Side-chain swaps in a minibinder against a HigA family antidote protein

The surface covered by this binder is largely helical, with exposed valines and leucines bordered by charged side chains. It belongs to a bacterial addiction module antidote protein of the HigA family.

Target sequence: MRRVAHPGVVLRRHLGLAGMNASALARKLNVPPNRVTSILNGKRAITGDTALRLAHFFQTDPEVWLRLQTEYDLYVASKQYSQEIKALPTIGAGEDASRGCTV

Starting binder, 91 residues: SPEEELAKLLEELKKIVEGMDPKQLGKAIKEALKGVAEALQLESTYNKLAIAMADAHAAKKAMKEADPEKYRKLIKMLEEIERLLKKLFNQ

Here is the predicted structure of the unmutated complex.
């Protein structure tokens, strides 16, 4: 699969496994309910604060949440800006690099 | 490789599930089997790996709550599956 889904799909699975709804999770995390629902609907990023709260509650690693968010952010940015970015210069793409490319 | 180790654990887990009560414990393990199999697909994503880790964690918790002594071997297998899934996730 080439598409990267928002981390909210993973959060939705955790809620399903725990038999909880968004409101119940929000109370357990001590956050506004719409923070949870916005993440579930793919409208809100998982930040470090939220990743730590989720990892503490579910007893998992917070780095998993942040990695999922990072991959999603890169996917979205790539789809939107890939052509523009490819047109930008790269460091060290000078004349000396072409001399070193003979095999 | 983590993929080969995970595939081996998946096959062992399938054999154990054949002998289990099909209701609660079989269902939890069956979901973990499905998650691991999807994580081994060539087009696996970080989302699929994270879902497989969540499913394995939930199955392990269910075994510990039901009877940690009876399911000691299965719990150890699920712990190793989680470790391998995280290793793949961090690649």
């Amino acid at each position: 699969m080439r598409r990267v889904a928002h981390p909210g799909v993973v959060l939705r699975r955790h809620l399903g496994l725990a038999g909880m709804n968004a409101s119940a999770l929000a109370r357990k995390l001590n956050v506004p309910p719409n923070r949870v629902t916005s993440i579930l609907n793919g409208k809100r990023a998982i930040t470090g604060d939220t990743a730590l709260r989720l990892a503490h509650f579910f007893q998992t690693d917070p780095e998993v949440w942040l990695r999922l968010q990072t991959e999603y952010d890169l996917y979205v940015a790539s789809k939107q800006y890939s052509q523009e970015i490819k047109a930008l210069p790269t460091i060290g793409a000078g004349e000396d690099a072409s001399r070193g490319c003979t095999v | 490789s983590p993929e080969e180790e995970l595939a081996k654990l998946l096959e062992e887990l399938k054999k154990i599930v054949e002998g289990m009560d099909p209701k609660q414990l079989g269902k939890a393990i069956k979901e973990a089997l499905k998650g691991v199999a999807e994580a081994l697909q060539l087009e696996s994503t970080y989302n699929k790996l994270a879902i497989a880790m969540a499913d394995a964690h939930a199955a392990k918790k269910a075994m510990k709550e039901a009877d940690p002594e009876k399911y000691r071997k299965l719990i150890k297998m699920l712990e190793e599956i989680e470790r391998l899934l995280k290793k793949l996730f961090n690649q």

The binder's third helix lies across target Val9, Val10, His14, Leu17 and Leu68, and its fourth meets target Val64, Arg67 and Leu68. Binder Glu31 and Asp55 form salt bridges with target Arg13. Every structure here, like every gain, loss or tie, is a computed estimate rather than a measurement. Each design alters the current lead, the best binder so far, beginning with the starting sequence.

1. The first design combines Y46T and D55W in the third helix. Binder Tyr46 hydrogen-bonds to target Arg67 and lies against both Arg67 and Glu71, while Asp55 pairs with target Arg13. Predicted binding is far weaker, and no reliable bound structure emerges. A shorter side chain at 46 may cover too little surface, and tryptophan cannot keep the salt bridge, but the two effects cannot be separated.

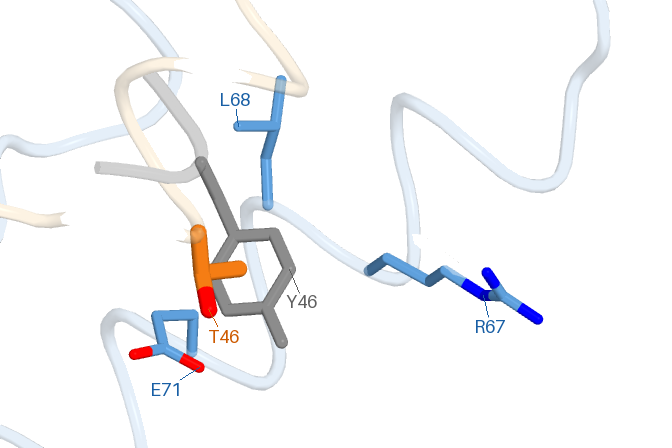
Y46T beside target Arg67, Leu68 and Glu71, with the old side chain gray, the new one orange and target residues blue. Dashes in these pictures mark polar contacts in a single prediction; a bond that most other predictions lack is treated as absent in the text.

2. N47F puts an aromatic ring in place of a small polar side chain on the third helix, one that rests on target Val9. The swap is predicted to destabilize the complex. The binder's placement becomes uncertain, so there are no new contacts to explain the loss.

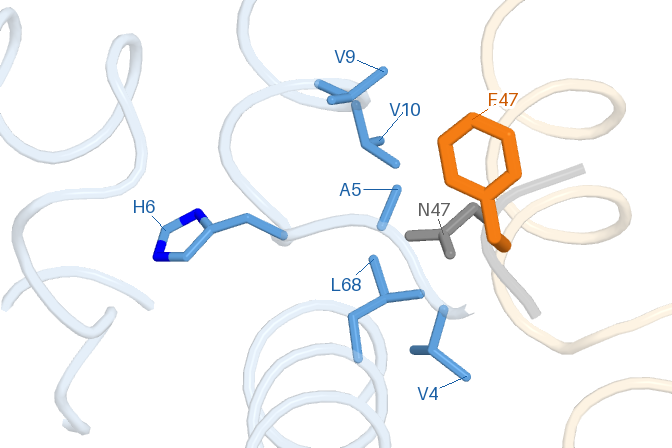
N47F with target residues including Ala5, Val9 and Val10.

3. E43F changes a glutamate in the loop before the binder's third helix, where it has no lasting contact with the target. The predicted effect is negative, and the complex cannot be modelled with confidence. Trading a well-solvated charge for an oily ring might disturb the loop, though this is conjecture.

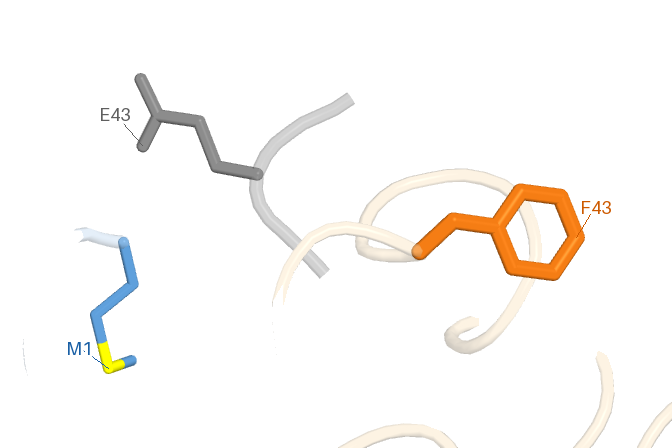
E43F laid onto the earlier design's pose, near target Met1.

4. A54G removes the methyl group with which the binder's third helix touches target His14. The modelled interaction gets weaker. Glycine only grazes His14, and its flexible backbone is generally unfavorable in a helix, so poorer packing and a less stable helix may both contribute.

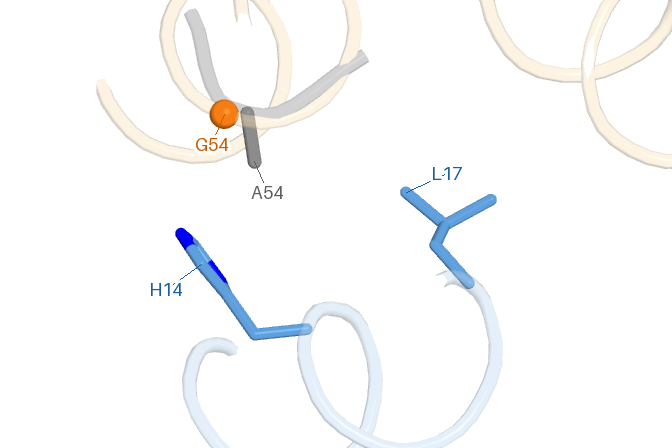
A54G next to target His14 and Leu17.

5. Y46E and A58L alter separate stretches of the third helix. Binder Tyr46 contacts target Arg67 and Glu71, and Ala58 sits against target Leu17. Together the swaps are expected to hurt greatly, leaving no dependable binding arrangement. A glutamate might be repelled by target Glu71, or leucine might crowd Leu17, but neither cause is isolated. The starting sequence remains the current lead.

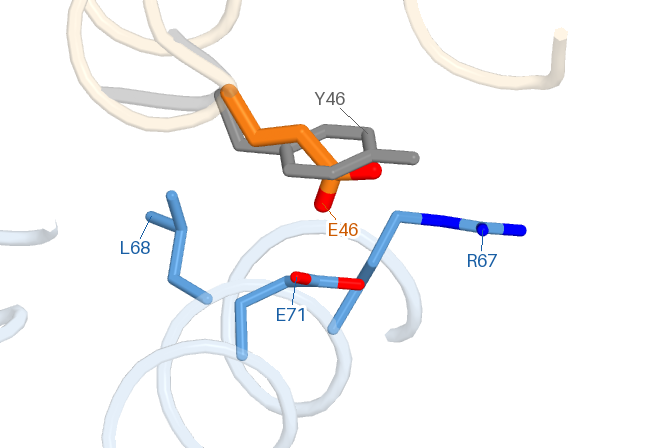
Y46E with target Arg67, Leu68 and Glu71.

6. Y46L is paired with K87R. Binder Tyr46 offers its ring to target Arg67 and Glu71 and a hydrogen bond to Arg67, whereas Lys87, in the fourth helix, has no steady partner. Predicted binding is stronger, and both swaps enter the current lead. Leu46 still lies against Arg67 and Glu71 without that hydrogen bond, binder Arg87 finds no steady partner either, and binder Met53 eases away from target Val64. Leucine plausibly suits the hydrocarbon stems of the two charged target residues, although the gain cannot be assigned to one swap.

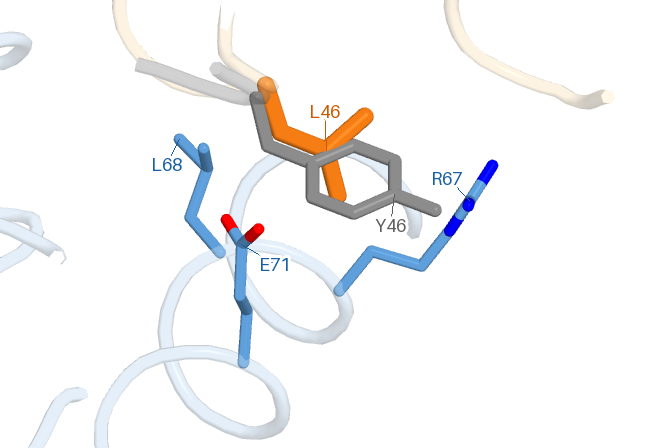
Y46L alongside target Arg67, Leu68 and Glu71.

7. I51A shortens an isoleucine in the middle of the third helix that nestles against target Val10 and Arg13. This is predicted to destabilize the complex severely. No trustworthy bound structure remains. The likely reason is that a methyl group cannot cover the nonpolar surface presented by the valine and the stem of the arginine.

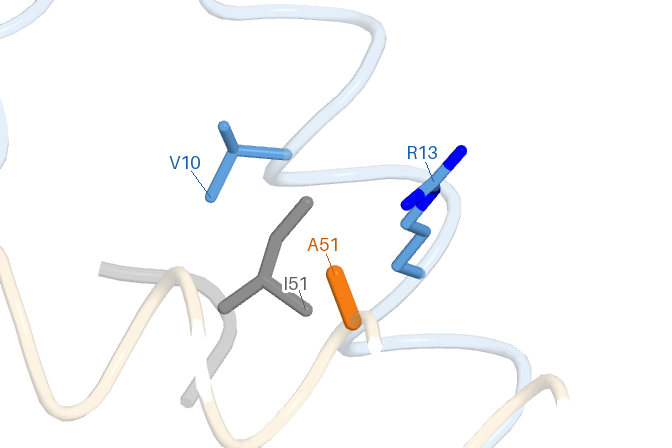
I51A with target Val10 and Arg13.

8. M53L replaces a third-helix methionine that now only brushes target Val64. Predicted binding is about the same, and the current lead keeps methionine. Leu53 makes no persistent target contact, and binder Leu46 loses its packing against target Arg67. Position 53 appears to contribute little in this setting.

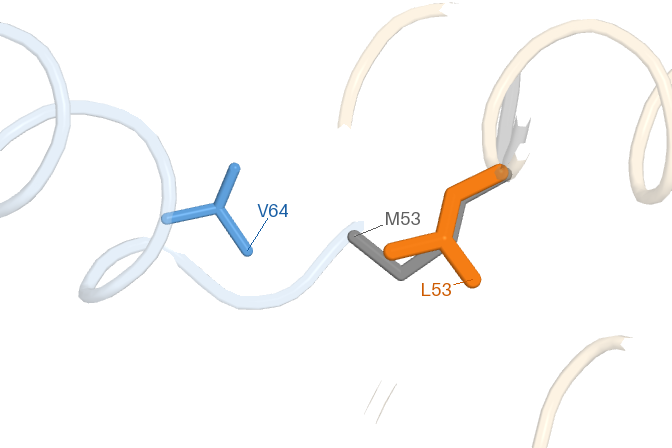
M53L near target Val64.

9. A54L and A58L enlarge two third-helix alanines, which touch target His14 and Leu17 respectively. The modelled interaction gets much weaker. Leu54 reaches target Thr60 and Trp65 as well as His14, and Leu58 stays on Leu17. Elsewhere, binder Glu31 gains a backbone hydrogen bond to target Arg13, while binder Thr45 loses contact with target Arg2. Touching more residues need not mean a better fit: one or both leucines may keep the helix from seating closely.

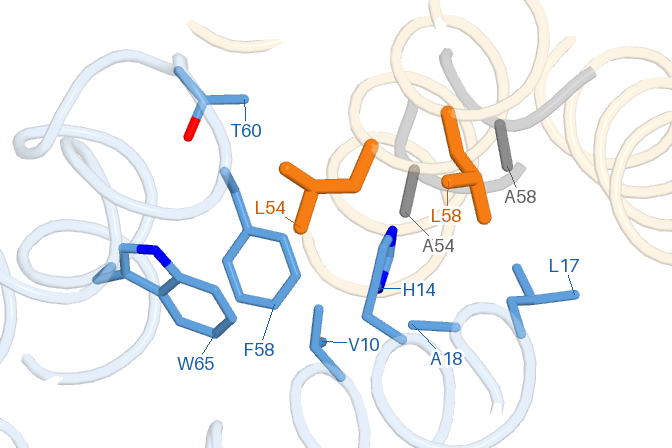
A54L and A58L among target residues including His14, Leu17, Thr60 and Trp65.

10. D55Y exchanges the third-helix aspartate that forms a salt bridge with target Arg13 and, in the current lead, also touches Leu17. The swap is expected to hurt. Tyrosine keeps the Leu17 contact and hydrogen-bonds to Arg13, but carries no charge. Binder Glu31 loses its own salt bridge to Arg13, and binder Thr45 leaves target Arg2. A neutral hydrogen bond seems a poor substitute for charge pairing here.

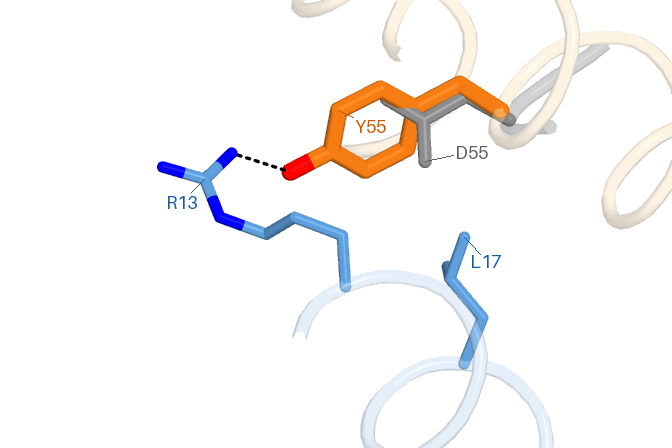
D55Y beside target Arg13 and Leu17.

11. L42E places an acid in the loop before the third helix, replacing a leucine with no regular target contact. The predicted effect is strongly positive, and this design becomes the current lead. Glu42 itself only skims target Arg2, but other contacts appear: binder Leu46 makes a backbone hydrogen bond to target Glu71, binder Asn47 meets target Val10, and binder Asn90 hydrogen-bonds to target Arg67. The benefit may be indirect, with attraction to the target's basic N-terminus or a better-solvated loop letting the interface settle.

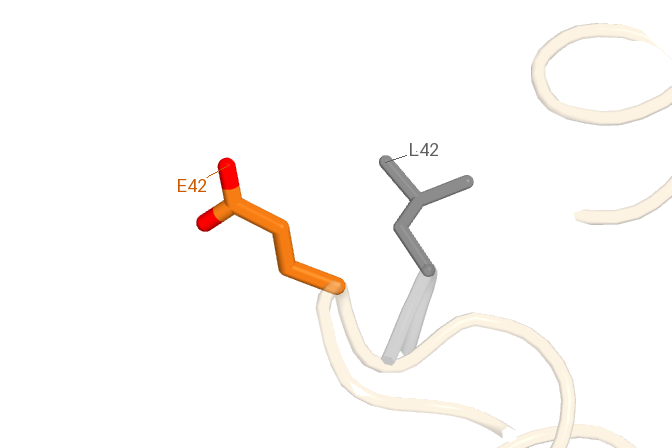
L42E, with no target residue close enough to be drawn.

12. A58S adds a hydroxyl to the third-helix alanine facing target Leu17. Predicted binding is much weaker, with no convincing placement of the binder. A hydroxyl pressed against leucine would give up water without gaining a hydrogen-bond partner, which may explain why so small a change costs so much.

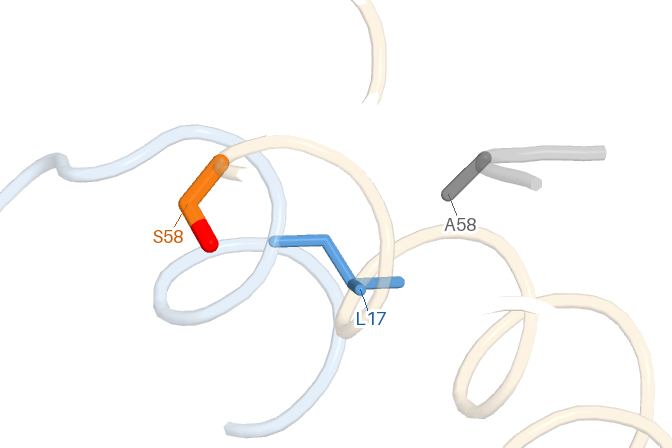
A58S superimposed on the earlier design's pose, with target Leu17.

13. N47V replaces binder Asn47, which now hydrogen-bonds to the backbone of target Ala5 and rests on Val9 and Val10. The predicted effect is neutral, so the swap is not kept. Valine retains only the Val10 contact. Binder Leu46 loses its backbone hydrogen bond to target Glu71, and binder Ile51 comes off Val10. In return, binder Met53 packs against target Val64, and binder His57 hydrogen-bonds to the backbone of target Phe58 and Gln59. The gains and losses seem to cancel.

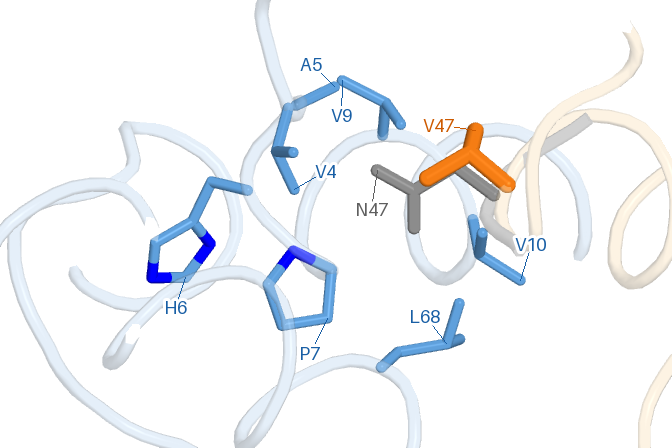
N47V amid target residues including Ala5, Val9 and Val10.

14. N47W puts the largest side chain in place of the same asparagine, with its contacts to target Ala5, Val9 and Val10. The modelled interaction is essentially unchanged, and the current lead keeps Asn47. Tryptophan spreads over target Val4, Ala5 and Val9, hydrogen-bonds to the backbone of Arg3 and makes a backbone hydrogen bond to Glu71. Binder Ser44 loses its backbone hydrogen bond to target Arg2. A large ring evidently can fit, so size alone is unlikely to explain the phenylalanine result, obtained in an earlier lead.

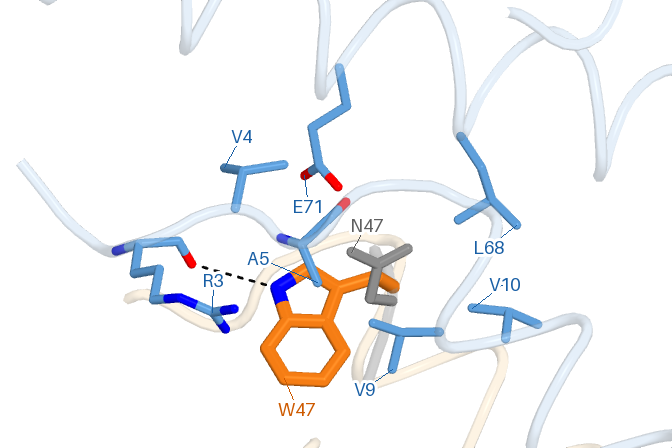
N47W with target residues including Arg3, Val4, Ala5, Val9 and Glu71.

15. L49I and A58S come together in the third helix. Binder Leu49 has no consistent target contact, while Ala58 touches target Leu17. The pair is predicted to destabilize the complex greatly, and the bound geometry is unresolved. Since A58S alone gives a large loss, serine is probably enough to account for this one, and isoleucine brings no evident rescue.

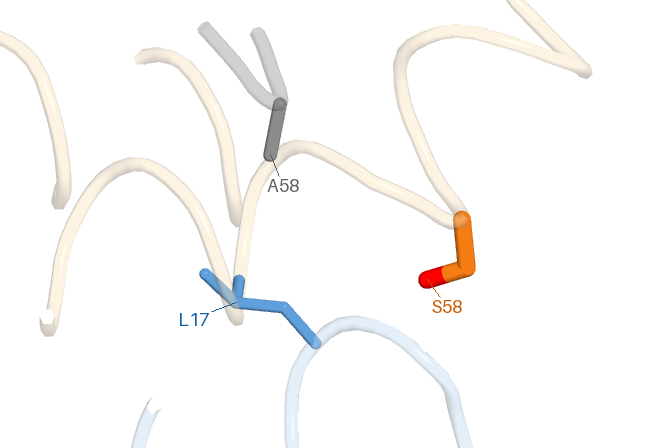
A58S from this paired design, laid onto the earlier pose beside target Leu17.

16. P22E and G26K introduce charges into the binder's second helix, where neither original residue steadily touches the target. The predicted effect is strongly negative. No reliable complex is obtained, and interface contacts do not explain the result. Proline and glycine have unusual backbone preferences, so one or both may help shape the binder's own fold.

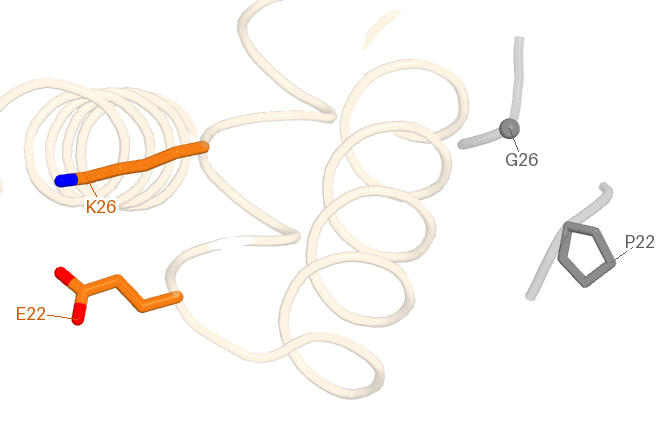
P22E and G26K overlaid on the earlier design's pose, with no target residue near enough to draw.

17. F89G strips the side chain from a fourth-helix phenylalanine that lies against target Val64, Arg67 and Leu68 and also makes a backbone hydrogen bond to Arg67. The swap is expected to hurt badly, and the binder no longer has a well-defined position. Glycine presumably leaves this largely nonpolar patch uncovered and may also fray the end of the helix.

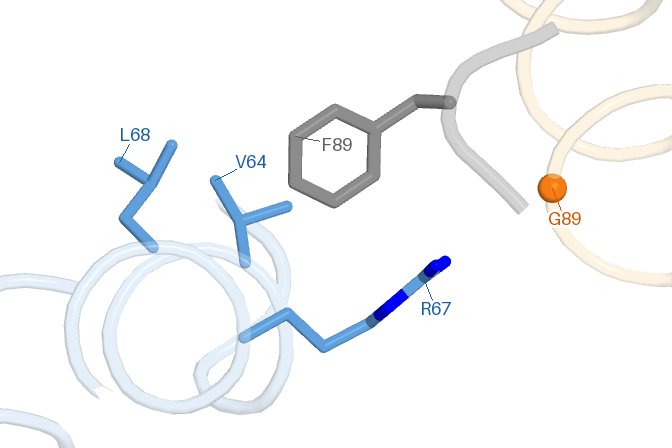
F89G placed on the earlier design's pose, with target Val64, Arg67 and Leu68.

The best design overall is design 11, which carries L42E, Y46L and K87R. Its predicted binding is far stronger than that of the starting binder, and its interface is modelled with confidence.

Final sequence: SPEEELAKLLEELKKIVEGMDPKQLGKAIKEALKGVAEALQEESTLNKLAIAMADAHAAKKAMKEADPEKYRKLIKMLEEIERLLKRLFNQ

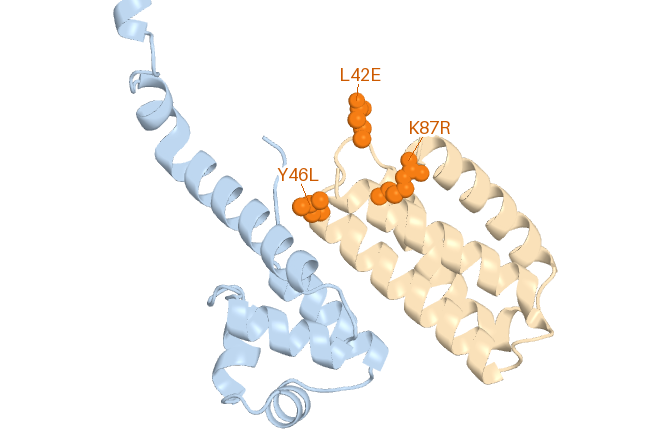
The whole final complex, with the target pale blue, the binder pale orange and the side chains that differ from the start as orange spheres.

The predictions favor a closely fitting nonpolar face on the binder's third helix. Ala50 meets target Val10 and Leu68, Ala54 meets target His14, and Ala58 meets target Leu17. Larger hydrophobic side chains are favored at Ile51, over target Val10 and Arg13, and at fourth-helix Phe89, over target Val64, Arg67 and Leu68. Leucine at 46 appears to suit target Arg67 and Glu71, though it is tested only together with K87R.

Around this core, the predictions favor acidic side chains: binder Glu31 and Asp55 paired with target Arg13, and Glu42 in the loop that runs past target Arg2. The binder's last residues add hydrogen bonds to target Arg67. Position 47 accepts valine or tryptophan in the final background, and 53 accepts leucine in an earlier one, all without predicted gain.

The same predictions argue against trimming binder Ile51 or Phe89, placing glycine at 54 or serine at 58, enlarging both of those alanines to leucine, or trading the charge at 55 for an aromatic ring. Phenylalanine at 43 or 47 is disfavored where tried, as is replacing Pro22 and Gly26 together with charged residues, so even positions without steady target contacts deserve care.